Target, a putative NAD(P)H nitroreductase from Burkholderiales: MSALSILDTPVPGTVGRTAYADLTATLIQTRQQLAPKRLFAPGPDARQIHAYFQAAAAAPDHGQILPWRFVVVPAASRAALGEVFAQALRERDASASDKELAEARDKAHRGPFVALAIVRDATDDHPEIPLQERLISLGCAIQNLLLSAHADGFGSGLVSGQAMQTARLRRLFAMAHNEQAVCFVAIGTADRRKPIRPRPDPALFVSELNCEADHV

Starting binder, a nanobody (VHH): QVQLVESGGGLVQAGGSLRLSCAASRRTFFILTMAWFRQAPGKEREFVAKISWMSGSTTYGDSVKGRFTISRDKGKNTVYLQMDSLKPEDTAVYYCAADVVIKEGGQYGLELYWGQGTQVTVSS

The two are predicted to dock like this:
Amino acid sequence: MSALSILDTPVPGTVGRTAYADLTATLIQTRQQLAPKRLFAPGPDARQIHAYFQAAAAAPDHGQILPWRFVVVPAASRAALGEVFAQALRERDASASDKELAEARDKAHRGPFVALAIVRDATDDHPEIPLQERLISLGCAIQNLLLSAHADGFGSGLVSGQAMQTARLRRLFAMAHNEQAVCFVAIGTADRRKPIRPRPDPALFVSELNCEADHV
Amino acid sequence: QVQLVESGGGLVQAGGSLRLSCAASRRTFFILTMAWFRQAPGKEREFVAKISWMSGSTTYGDSVKGRFTISRDKGKNTVYLQMDSLKPEDTAVYYCAADVVIKEGGQYGLELYWGQGTQVTVSS
């Protein structure tokens, strides 16, 4: 049997170290953030995109309220997005040059697949389920999407910026009063392999509650 | 220490067909994806096709869609490129590539491996 047959021949008593565990660790540990400027054609096709959003749909969602949505920005709409970026720059820096405005517009054309992630907060909507739970749910949806694209050999990345909170962006994406833009998701073919970035040791962010009897 | 061995290149008339193969040697874990690229003289290396090892999901370059088919045989660690309706502009050296999962010192990594290439020549 080949080395790949480990997936076909489970070892008794190794439930947590099965082929599924190894594959899961592989996808999670080898996925890396790539900026849209490093993502090129080909992007995912319609079947692949559908599968990635099916993965997003598996995210935990308290109350099953679907408190987020994604808006794909097709090639035909990238110029309109570019104007939003340029005008957002002009509003925060009245002295921005024509070159800087052109560079801001150019950012909207990067990446063969781009979508905006939008969250719905609790205003007039399921007031018992707060924004932080909704953002956790969206984060899980986004990560599922990114892992699925990575398994197909695509690069991906999240980007945001000061345009996220602008009235122009809200109008372009037809956002309701209780919606907030969170980030863009970009997927494409990576032009270069990025070195594996070291991950923090769990000891840096995991601890144990210490509750001794003399605290009563 | 993954080796990719390509075969199946050669000379063919326009409109003809060829089937390329690329076998991967031993590795310490899994293939994530395998792909074909090509490079004609004086041109940059061009993406041709890739296949996800687990799902079998395929992606094609625009210039070969509908004419080329990528497939794999997981039991043989082999990827194939069926090239139909060949044109003189398909003339190039074809390279097999693989993203291979490597596990070293308890850390998972992804290494990109390339074959040495196989010549495909399509005469008019």
């Amino acid at each position: 049997m080949s080395a790949l047959s480990i997936l076909d021949t489970p070892v008794p008593g190794t439930v947590g170290r099965t082929a599924y565990a190894d594959l899961t660790a592989t996808l999670i540990q080898t996925r890396q953030q790539l900026a849209p400027k490093r993502l090129f054609a080909p992007g995912p096709d319609a079947r692949q995109i559908h599968a990635y959003f099916q993965a997003a749909a598996a995210a935990p969602d308290h109350g099953q309220i679907l408190p987020w949505r994604f808006v794909v920005v097709p090639a035909a709409s990238r110029a309109a997005l570019g104007e939003v970026f340029a005008q957002a720059l002009r509003e925060r820096d009245a002295s921005a040059s024509d070159k800087e405005l052109a560079e801001a517009r150019d950012k909207a054309h990067r990446g063969p697949f781009v979508a905006l992630a939008i969250v719905r907060d609790a205003t007039d909507d399921h007031p018992e389920i707060p924004l932080q739970e909704r953002l956790i749910s969206l984060g899980c949806a986004i990560q599922n999407l990114l892992l699925s694209a990575h398994a197909d050999g695509f690069g991906s990345g999240l980007v945001s910026g000061q345009a996220m909170q602008t009235a122009r962006l809200r109008r372009l994406f037809a956002m309701a009063h209780n919606e907030q833009a969170v980030c863009f998701v970009a997927i494409g073919t990576a032009d270069r392999r990025k070195p594996i970035r070291p991950r923090p040791d769990p000891a840096l962010f995991v601890s144990e509650l210490n509750c001794e009897a003399d605290h009563v | 220490q993954v080796q990719l061995v390509e075969s199946g290149g050669g000379l063919v008339q326009a409109g003809g067909s060829l089937r390329l193969s690329c076998a991967a040697s031993r590795r310490t874990f899994f293939i994530l994806t395998m792909a074909w690229f090509r490079q004609a003289p004086g041109k940059e290396r061009e993406f041709v096709a890739k296949i996800s090892w687990m799902s079998g999901s395929t992606t094609y370059g625009d210039s070969v869609k509908g004419r080329f088919t990528i497939s794999r045989d997981k039991g043989k660690n082999t990827v194939y490129l069926q090239m139909d309706s060949l044109k003189p502009e398909d003339t190039a050296v074809y390279y097999c590539a693989a993203d291979v999962v490597i596990k070293e010192g308890g850390q998972y990594g992804l290494e990109l491996y390339w074959g040495q290439g196989t010549q495909v020549t399509v005469s008019s």

The target site combines a helical stretch from Asp22 to Thr30, a patch from His150 to Phe154 with nearby Pro42 and Gln48, and an arginine-rich loop from Thr189 to Arg199. Residues are numbered sequentially along each chain, not by an antibody scheme. All structures and outcomes here are computed predictions, untested by experiment. Every edit is made to the binder, starting from the best design so far, called the current lead.

## Candidate 1: position 32

Leucine 32, in CDR1, rests against target Ala151. True or false: relative to the starting design, changing leucine 32 to tyrosine would favor binding.

Prediction: False; it is expected to disfavor binding. No reliable pose emerges, so contacts cannot explain the decline.

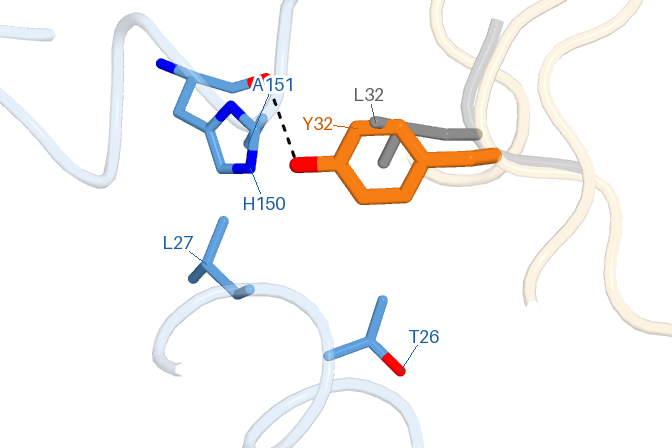
Leucine 32 (old side chain, gray) to tyrosine (new, orange), with target Thr26, Leu27, His150 and Ala151 in blue. These views use one predicted model apiece and draw its polar contacts as dashes; only those that persist from model to model count as bonds in the text.

## Candidate 2: positions 54 and 99

Methionine 54 in CDR2 touches target Leu23, and aspartate 99 in CDR3 forms a salt bridge with target Arg193. Where does a candidate combining methionine 54 to alanine with aspartate 99 to asparagine land relative to the current lead?

Prediction: Far below it, with no dependable pose. Trimming a nonpolar contact and neutralizing a charge could each hurt, but this pair cannot separate them.

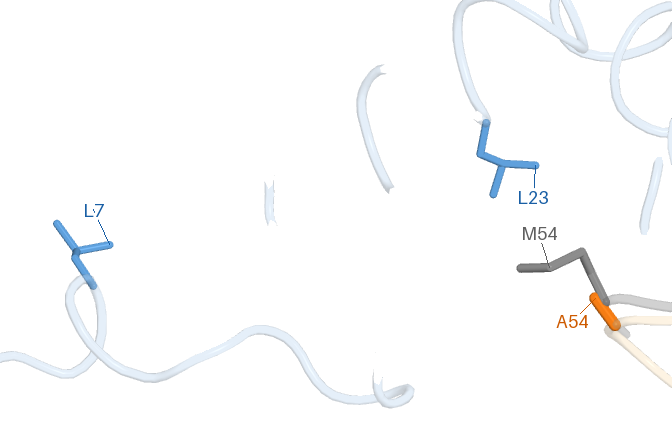
Methionine 54 to alanine, with target Leu7 and Leu23.

## Candidate 3: position 32

Binder Leu32 still meets target Ala151. Does changing leucine 32 to phenylalanine sacrifice binding strength?

Prediction: No, modelled strength improves, and this becomes the current lead. The pose shifts, and the ring contacts target Thr26, Leu27, His150 and Ala151. It probably fills this space better than leucine, while tyrosine's extra hydroxyl may lack room or a polar partner.

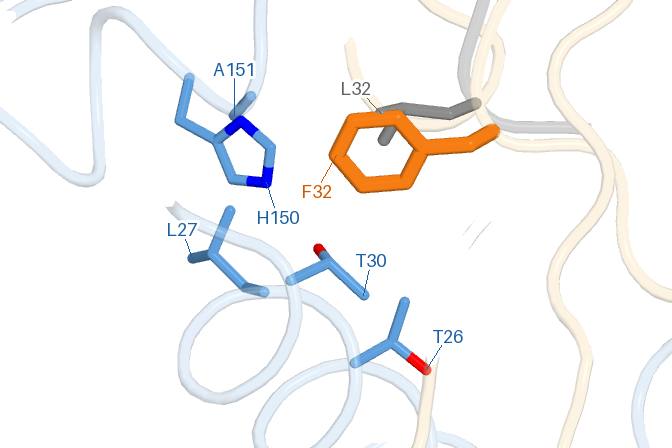
Leucine 32 to phenylalanine, with target Thr26, Leu27, His150 and Ala151.

## Candidate 4: position 57

Serine 57, in CDR2, hydrogen-bonds to target Gln48 and Asp152. Would swapping the current lead for the serine 57 to aspartate candidate improve our hit?

Prediction: No, a large setback. There is no trustworthy pose to inspect, but repulsion from the negatively charged target Asp152 is a plausible cause.

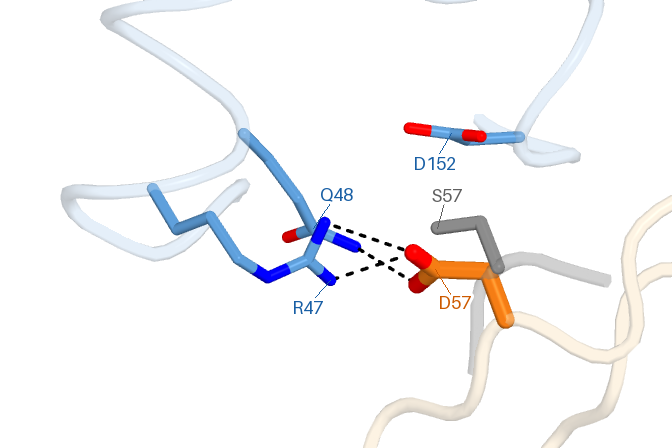
Serine 57 to aspartate, with target Arg47, Gln48 and Asp152.

## Candidate 5: position 30

Phenylalanine 30, in CDR1, lies against target Leu23. True or false: relative to the current lead, changing phenylalanine 30 to arginine would favor binding.

Prediction: True; the computed gain is large, and the edit is kept. The arginine forms a salt bridge with target Asp22 and a hydrogen bond to target Thr26, which likely anchor CDR1 to the helix. The pose also shifts, bringing framework Phe37 and Phe47 against target Asp191 and Thr189, respectively.

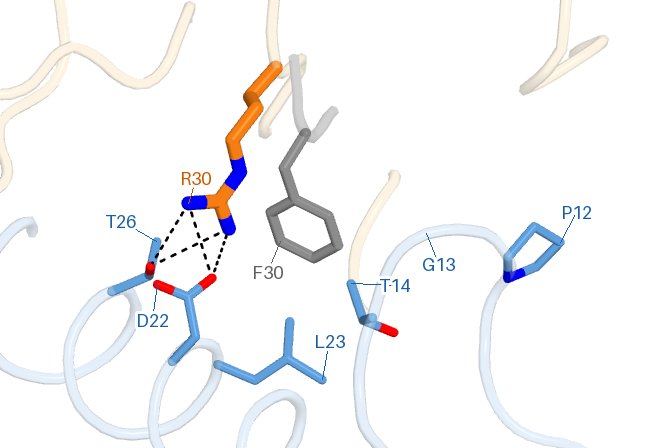
Phenylalanine 30 to arginine, with target Asp22, Leu23 and Thr26.

## Candidate 6: position 108

Tyrosine 108, in CDR3, hydrogen-bonds to target Asp22 and lies along target Ala25, Thr26 and Gln29. Where does the tyrosine 108 to leucine candidate land relative to the current lead?

Prediction: On par, so tyrosine stays. Leucine retains contact with target Thr26 and Gln29. New packing elsewhere, including binder Glu104 against target Ile196, may offset the lost hydrogen bonding.

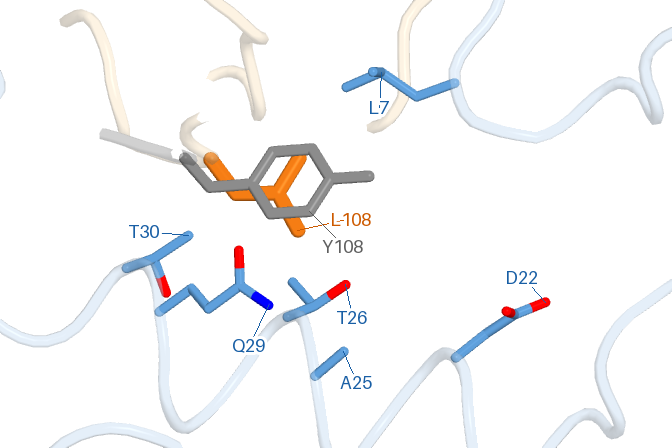
Tyrosine 108 to leucine, with target Asp22, Ala25, Thr26 and Gln29.

## Candidate 7: position 110

Leucine 110, in CDR3, sits against target Thr30. Does changing leucine 110 to serine sacrifice binding strength?

Prediction: Yes, predicted strength falls sharply. Serine still touches target Thr30, so the contacts alone do not explain the drop. A small polar side chain probably buries much less nonpolar surface.

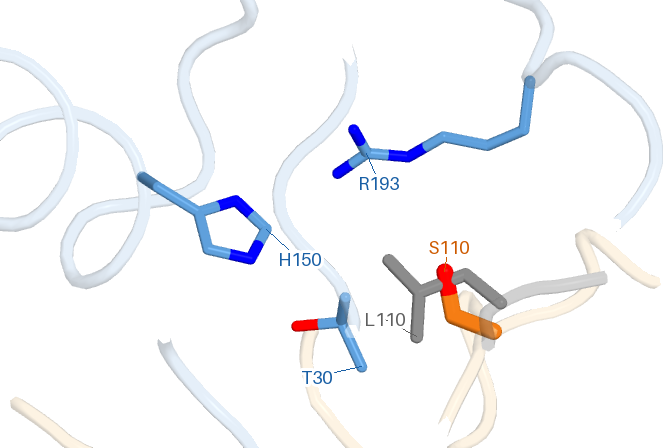
Leucine 110 to serine, with target Thr30, His150 and Arg193.

## Candidate 8: position 30

Binder Arg30 pairs with target Asp22 and hydrogen-bonds to target Thr26. Would changing arginine 30 to tyrosine improve our hit?

Prediction: No, a major setback. Tyrosine meets target Leu4 instead, the pose shifts, and the framework loses contact with target Thr189 and Asp191. Both aromatic residues tried here trail arginine, suggesting that its charge and hydrogen bonding matter more than bulk.

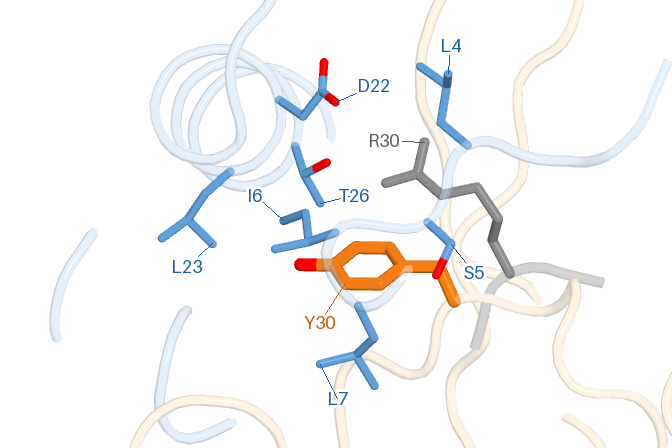
Arginine 30 to tyrosine, with target Leu4, Asp22, Leu23 and Thr26.

## Candidate 9: position 110

Binder Leu110 remains against target Thr30. True or false: relative to the current lead, changing leucine 110 to valine would favor binding.

Prediction: False; modelled binding weakens. Valine touches both Thr30 and Arg193 of the target, so an added partner does not guarantee a gain. It suffers less than serine, perhaps because it stays nonpolar, but its shorter shape may fit less snugly than leucine's.

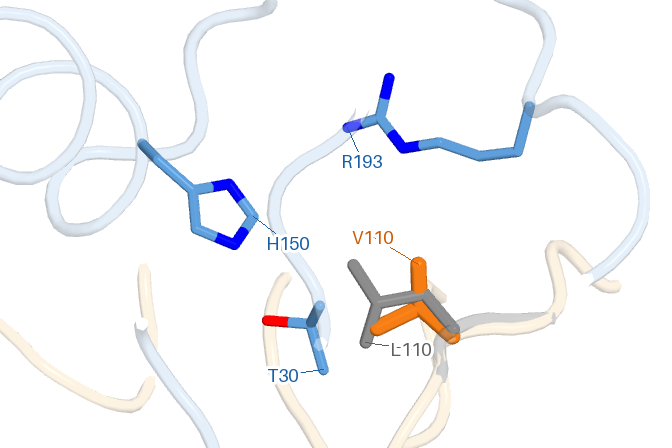
Leucine 110 to valine, with target Thr30, His150 and Arg193.

## Candidate 10: position 99

Binder Asp99 makes a salt bridge with target Arg193. Where does the aspartate 99 to glycine candidate land relative to the current lead?

Prediction: Far below it. Glycine holds no lasting target contact, and CDR2 loses interactions with target Leu27 and Ala151. The missing charge pair is the likely cause, consistent with candidate 2, though glycine may also loosen CDR3.

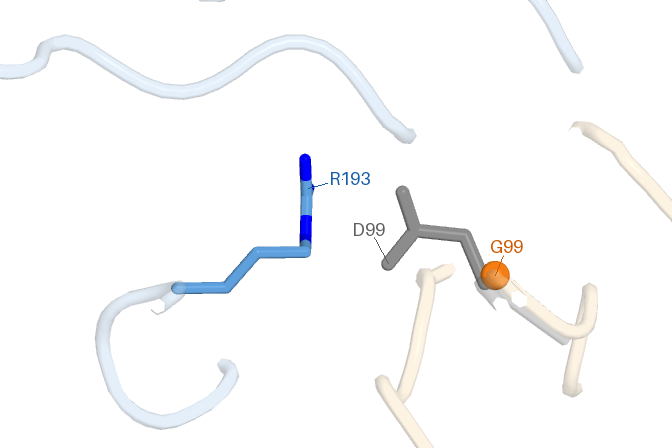
Aspartate 99 to glycine, with target Arg193.

## Candidate 11: positions 54 and 55

In CDR2, methionine 54 now touches target Leu27 and Ala151, while serine 55 hydrogen-bonds to target Asp152 and the backbone of target Ala151. Does changing methionine 54 to isoleucine together with serine 55 to threonine sacrifice binding strength?

Prediction: No, computed strength improves, and both edits join the current lead. Isoleucine meets target Leu23. Threonine keeps the bond to target Asp152 and trades the backbone bond for packing against target Ala151. Binder Phe32 also regains target Thr26 and Leu27. The branched side chains may seat the loop better, but neither edit can be credited alone.

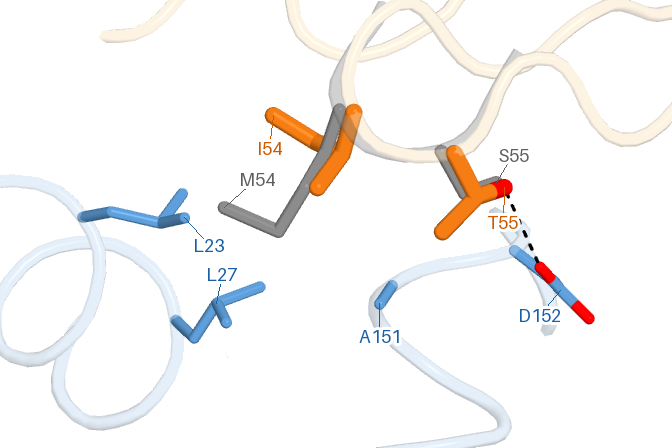
Methionine 54 to isoleucine and serine 55 to threonine, with target Leu23, Leu27, Ala151 and Asp152.

## Candidate 12: position 112

Leucine 112, in CDR3, only grazes target Asp191, Arg192 and Arg193. Would swapping the current lead for the leucine 112 to phenylalanine candidate improve our hit?

Prediction: No, it is a lateral change, and leucine stays. The ring just brushes target Asp191, which binder Phe37 no longer contacts. Position 112 seems too peripheral for added bulk to help.

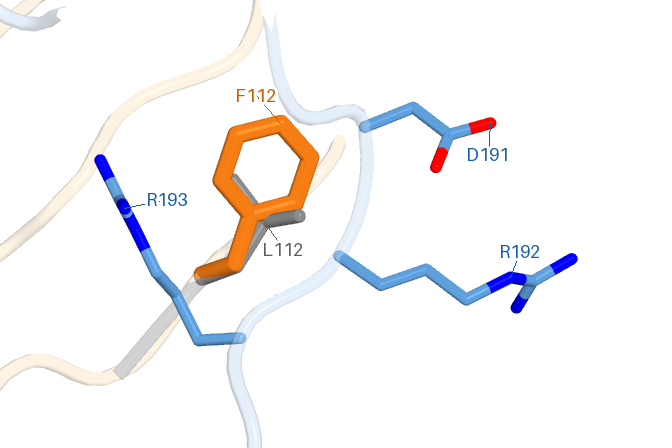
Leucine 112 to phenylalanine, with target Asp191, Arg192 and Arg193.

## Candidate 13: position 110

Binder Leu110 contacts target Thr30, with target Arg193 nearby. True or false: relative to the current lead, changing leucine 110 to glutamate would favor binding.

Prediction: False; weaker binding is expected. Glutamate skims target Thr30, His150, Arg193 and Ile196 without forming a salt bridge, and other binder residues lose packing against the arginine-rich loop. Its charge apparently cannot replace leucine's nonpolar fit.

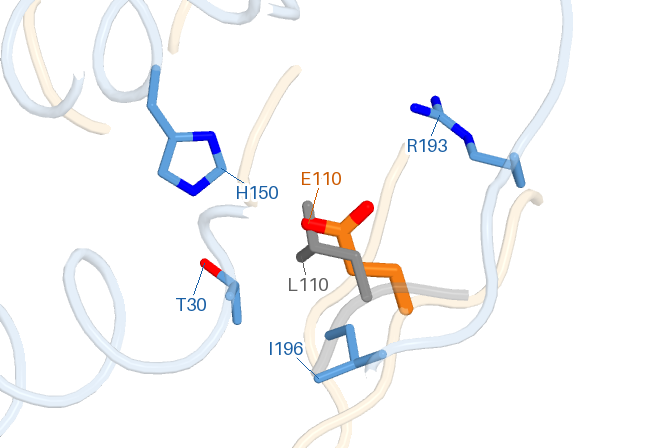
Leucine 110 to glutamate, with target Thr30, His150, Arg193 and Ile196.

## Candidate 14: positions 30 and 55

Binder Arg30 engages target Asp22 and Thr26, and binder Thr55 engages target Ala151 and Asp152. Where does a candidate combining arginine 30 to isoleucine with threonine 55 to glycine land relative to the current lead?

Prediction: Far below it. Neither new residue stays in contact with the target, and binder Ser52 and Tyr108 lose hydrogen bonds too. Weaker anchoring at both target aspartates is a likely reason, though each edit's share is unknown.

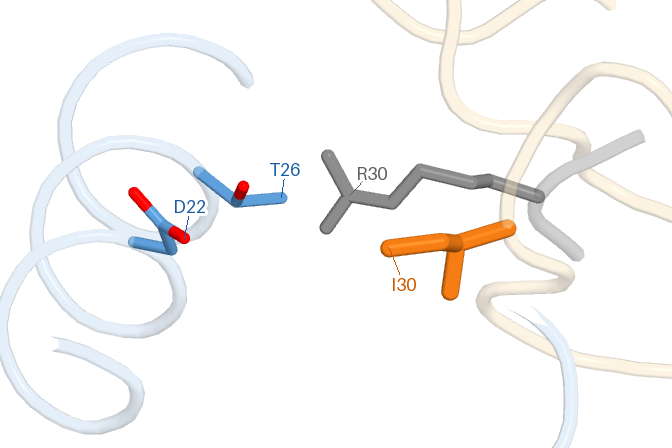
Arginine 30 to isoleucine, with target Asp22 and Thr26.

## Candidate 15: position 32

Binder Phe32 nestles among target Thr26, Leu27 and His150. Does changing phenylalanine 32 to valine sacrifice binding strength?

Prediction: Yes, much of the modelled strength is lost. Valine scarcely reaches target His150, and other contacts lapse, including the bond from binder Tyr108 to target Asp22. Valine is probably too short to fill the ring's space.

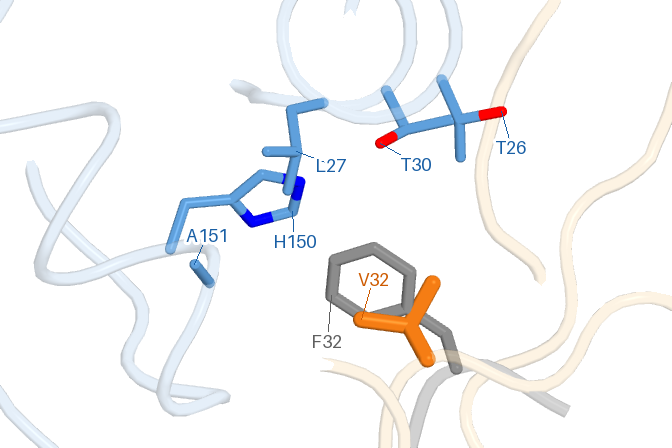
Phenylalanine 32 to valine, with target Thr26, Leu27, His150 and Ala151.

## Candidate 16: position 54

Binder Ile54 leans on target Leu23. Would changing isoleucine 54 to aspartate improve our hit?

Prediction: No, a setback. Aspartate finds no stable partner, and binder Phe32 loses target Thr26. A short, charged side chain likely suits this nonpolar patch poorly.

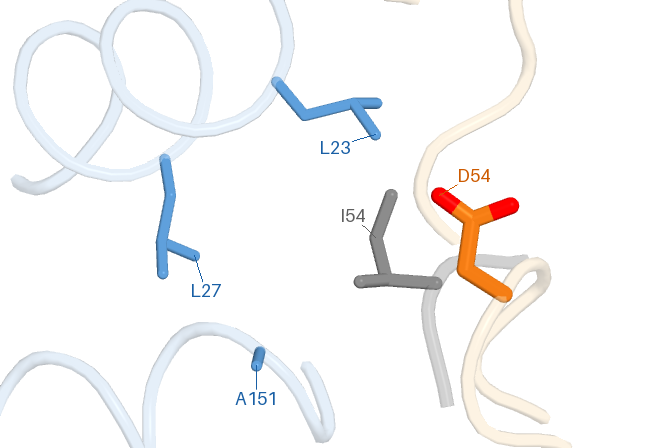
Isoleucine 54 to aspartate, with target Leu23, Leu27 and Ala151.

## Candidate 17: position 109

Glycine 109, in CDR3, makes only glancing contact with target Thr30 and Ile196. True or false: relative to the current lead, changing glycine 109 to proline would favor binding.

Prediction: False; predicted binding is far weaker. Proline settles against target Ile196, but binder Ile102 loses that contact, and binder Gln107 loses its packing with target Pro198 and its bond to the backbone of target Arg199. Proline's constrained backbone may distort CDR3.

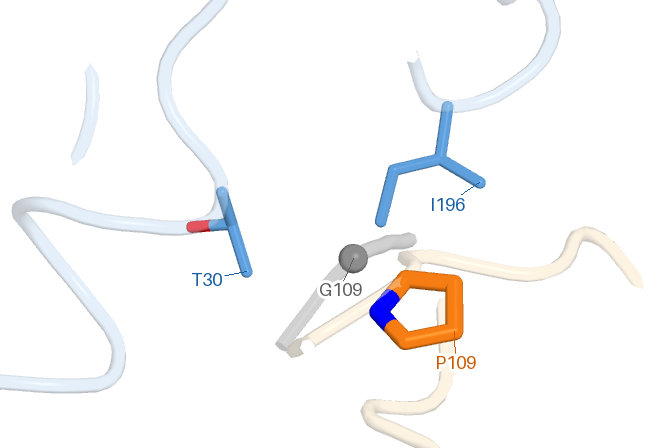
Glycine 109 to proline, with target Thr30 and Ile196.

## Candidate 18: position 109

Binder Gly109 still lies just within reach of target Thr30 and Ile196. Where does the glycine 109 to asparagine candidate land relative to the current lead?

Prediction: On par, so glycine stays. Asparagine brushes the same residues. Binder Ile102 and Gln107 lose packing as they do with proline, but the bond to target Arg199 survives. This suggests that proline's penalty comes from its rigidity or that lost bond, more than from lost packing.

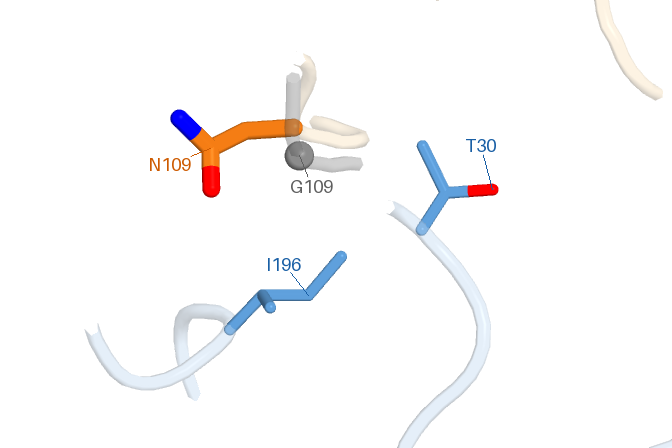
Glycine 109 to asparagine, with target Thr30 and Ile196.

## What the predictions favor

The best design overall is candidate 11: QVQLVESGGGLVQAGGSLRLSCAASRRTFRIFTMAWFRQAPGKEREFVAKISWITGSTTYGDSVKGRFTISRDKGKNTVYLQMDSLKPEDTAVYYCAADVVIKEGGQYGLELYWGQGTQVTVSS

It carries phenylalanine 30 to arginine, leucine 32 to phenylalanine, methionine 54 to isoleucine and serine 55 to threonine. It is predicted to be far better than the start, and its interface is modelled with confidence.

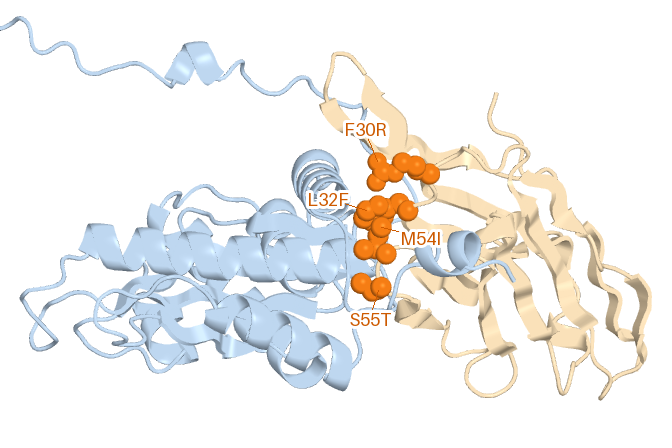
The final complex, with the target pale blue, the binder pale orange and side chains that differ from the start as orange spheres.

Along the target's Asp22 to Thr30 helix, the predictions favor a charged anchor beside well-fitted nonpolar side chains. Binder position 30 does best with arginine, which reaches target Asp22 and Thr26. Position 32 prefers phenylalanine, against target Thr26, Leu27 and His150, and position 110 prefers leucine, against target Thr30.

In CDR2, they favor a nonpolar residue at 54 and neutral hydroxyl side chains at 55 and 57, which bond to target Asp152 and Gln48, respectively. Isoleucine 54 and threonine 55 improve on the starting residues as a pair. At the target's arginine-rich loop, they favor binder Asp99 opposite target Arg193, and a CDR3 shape that lets binder Gln107 reach target Arg199.

The binder choices to avoid are phenylalanine or tyrosine at 30, valine or tyrosine at 32, aspartate at 54 or 57, loss of the aspartate at 99, proline at 109, and serine, valine or glutamate at 110. Leucine at 108, asparagine at 109 and phenylalanine at 112 are each tolerated, with no predicted gain.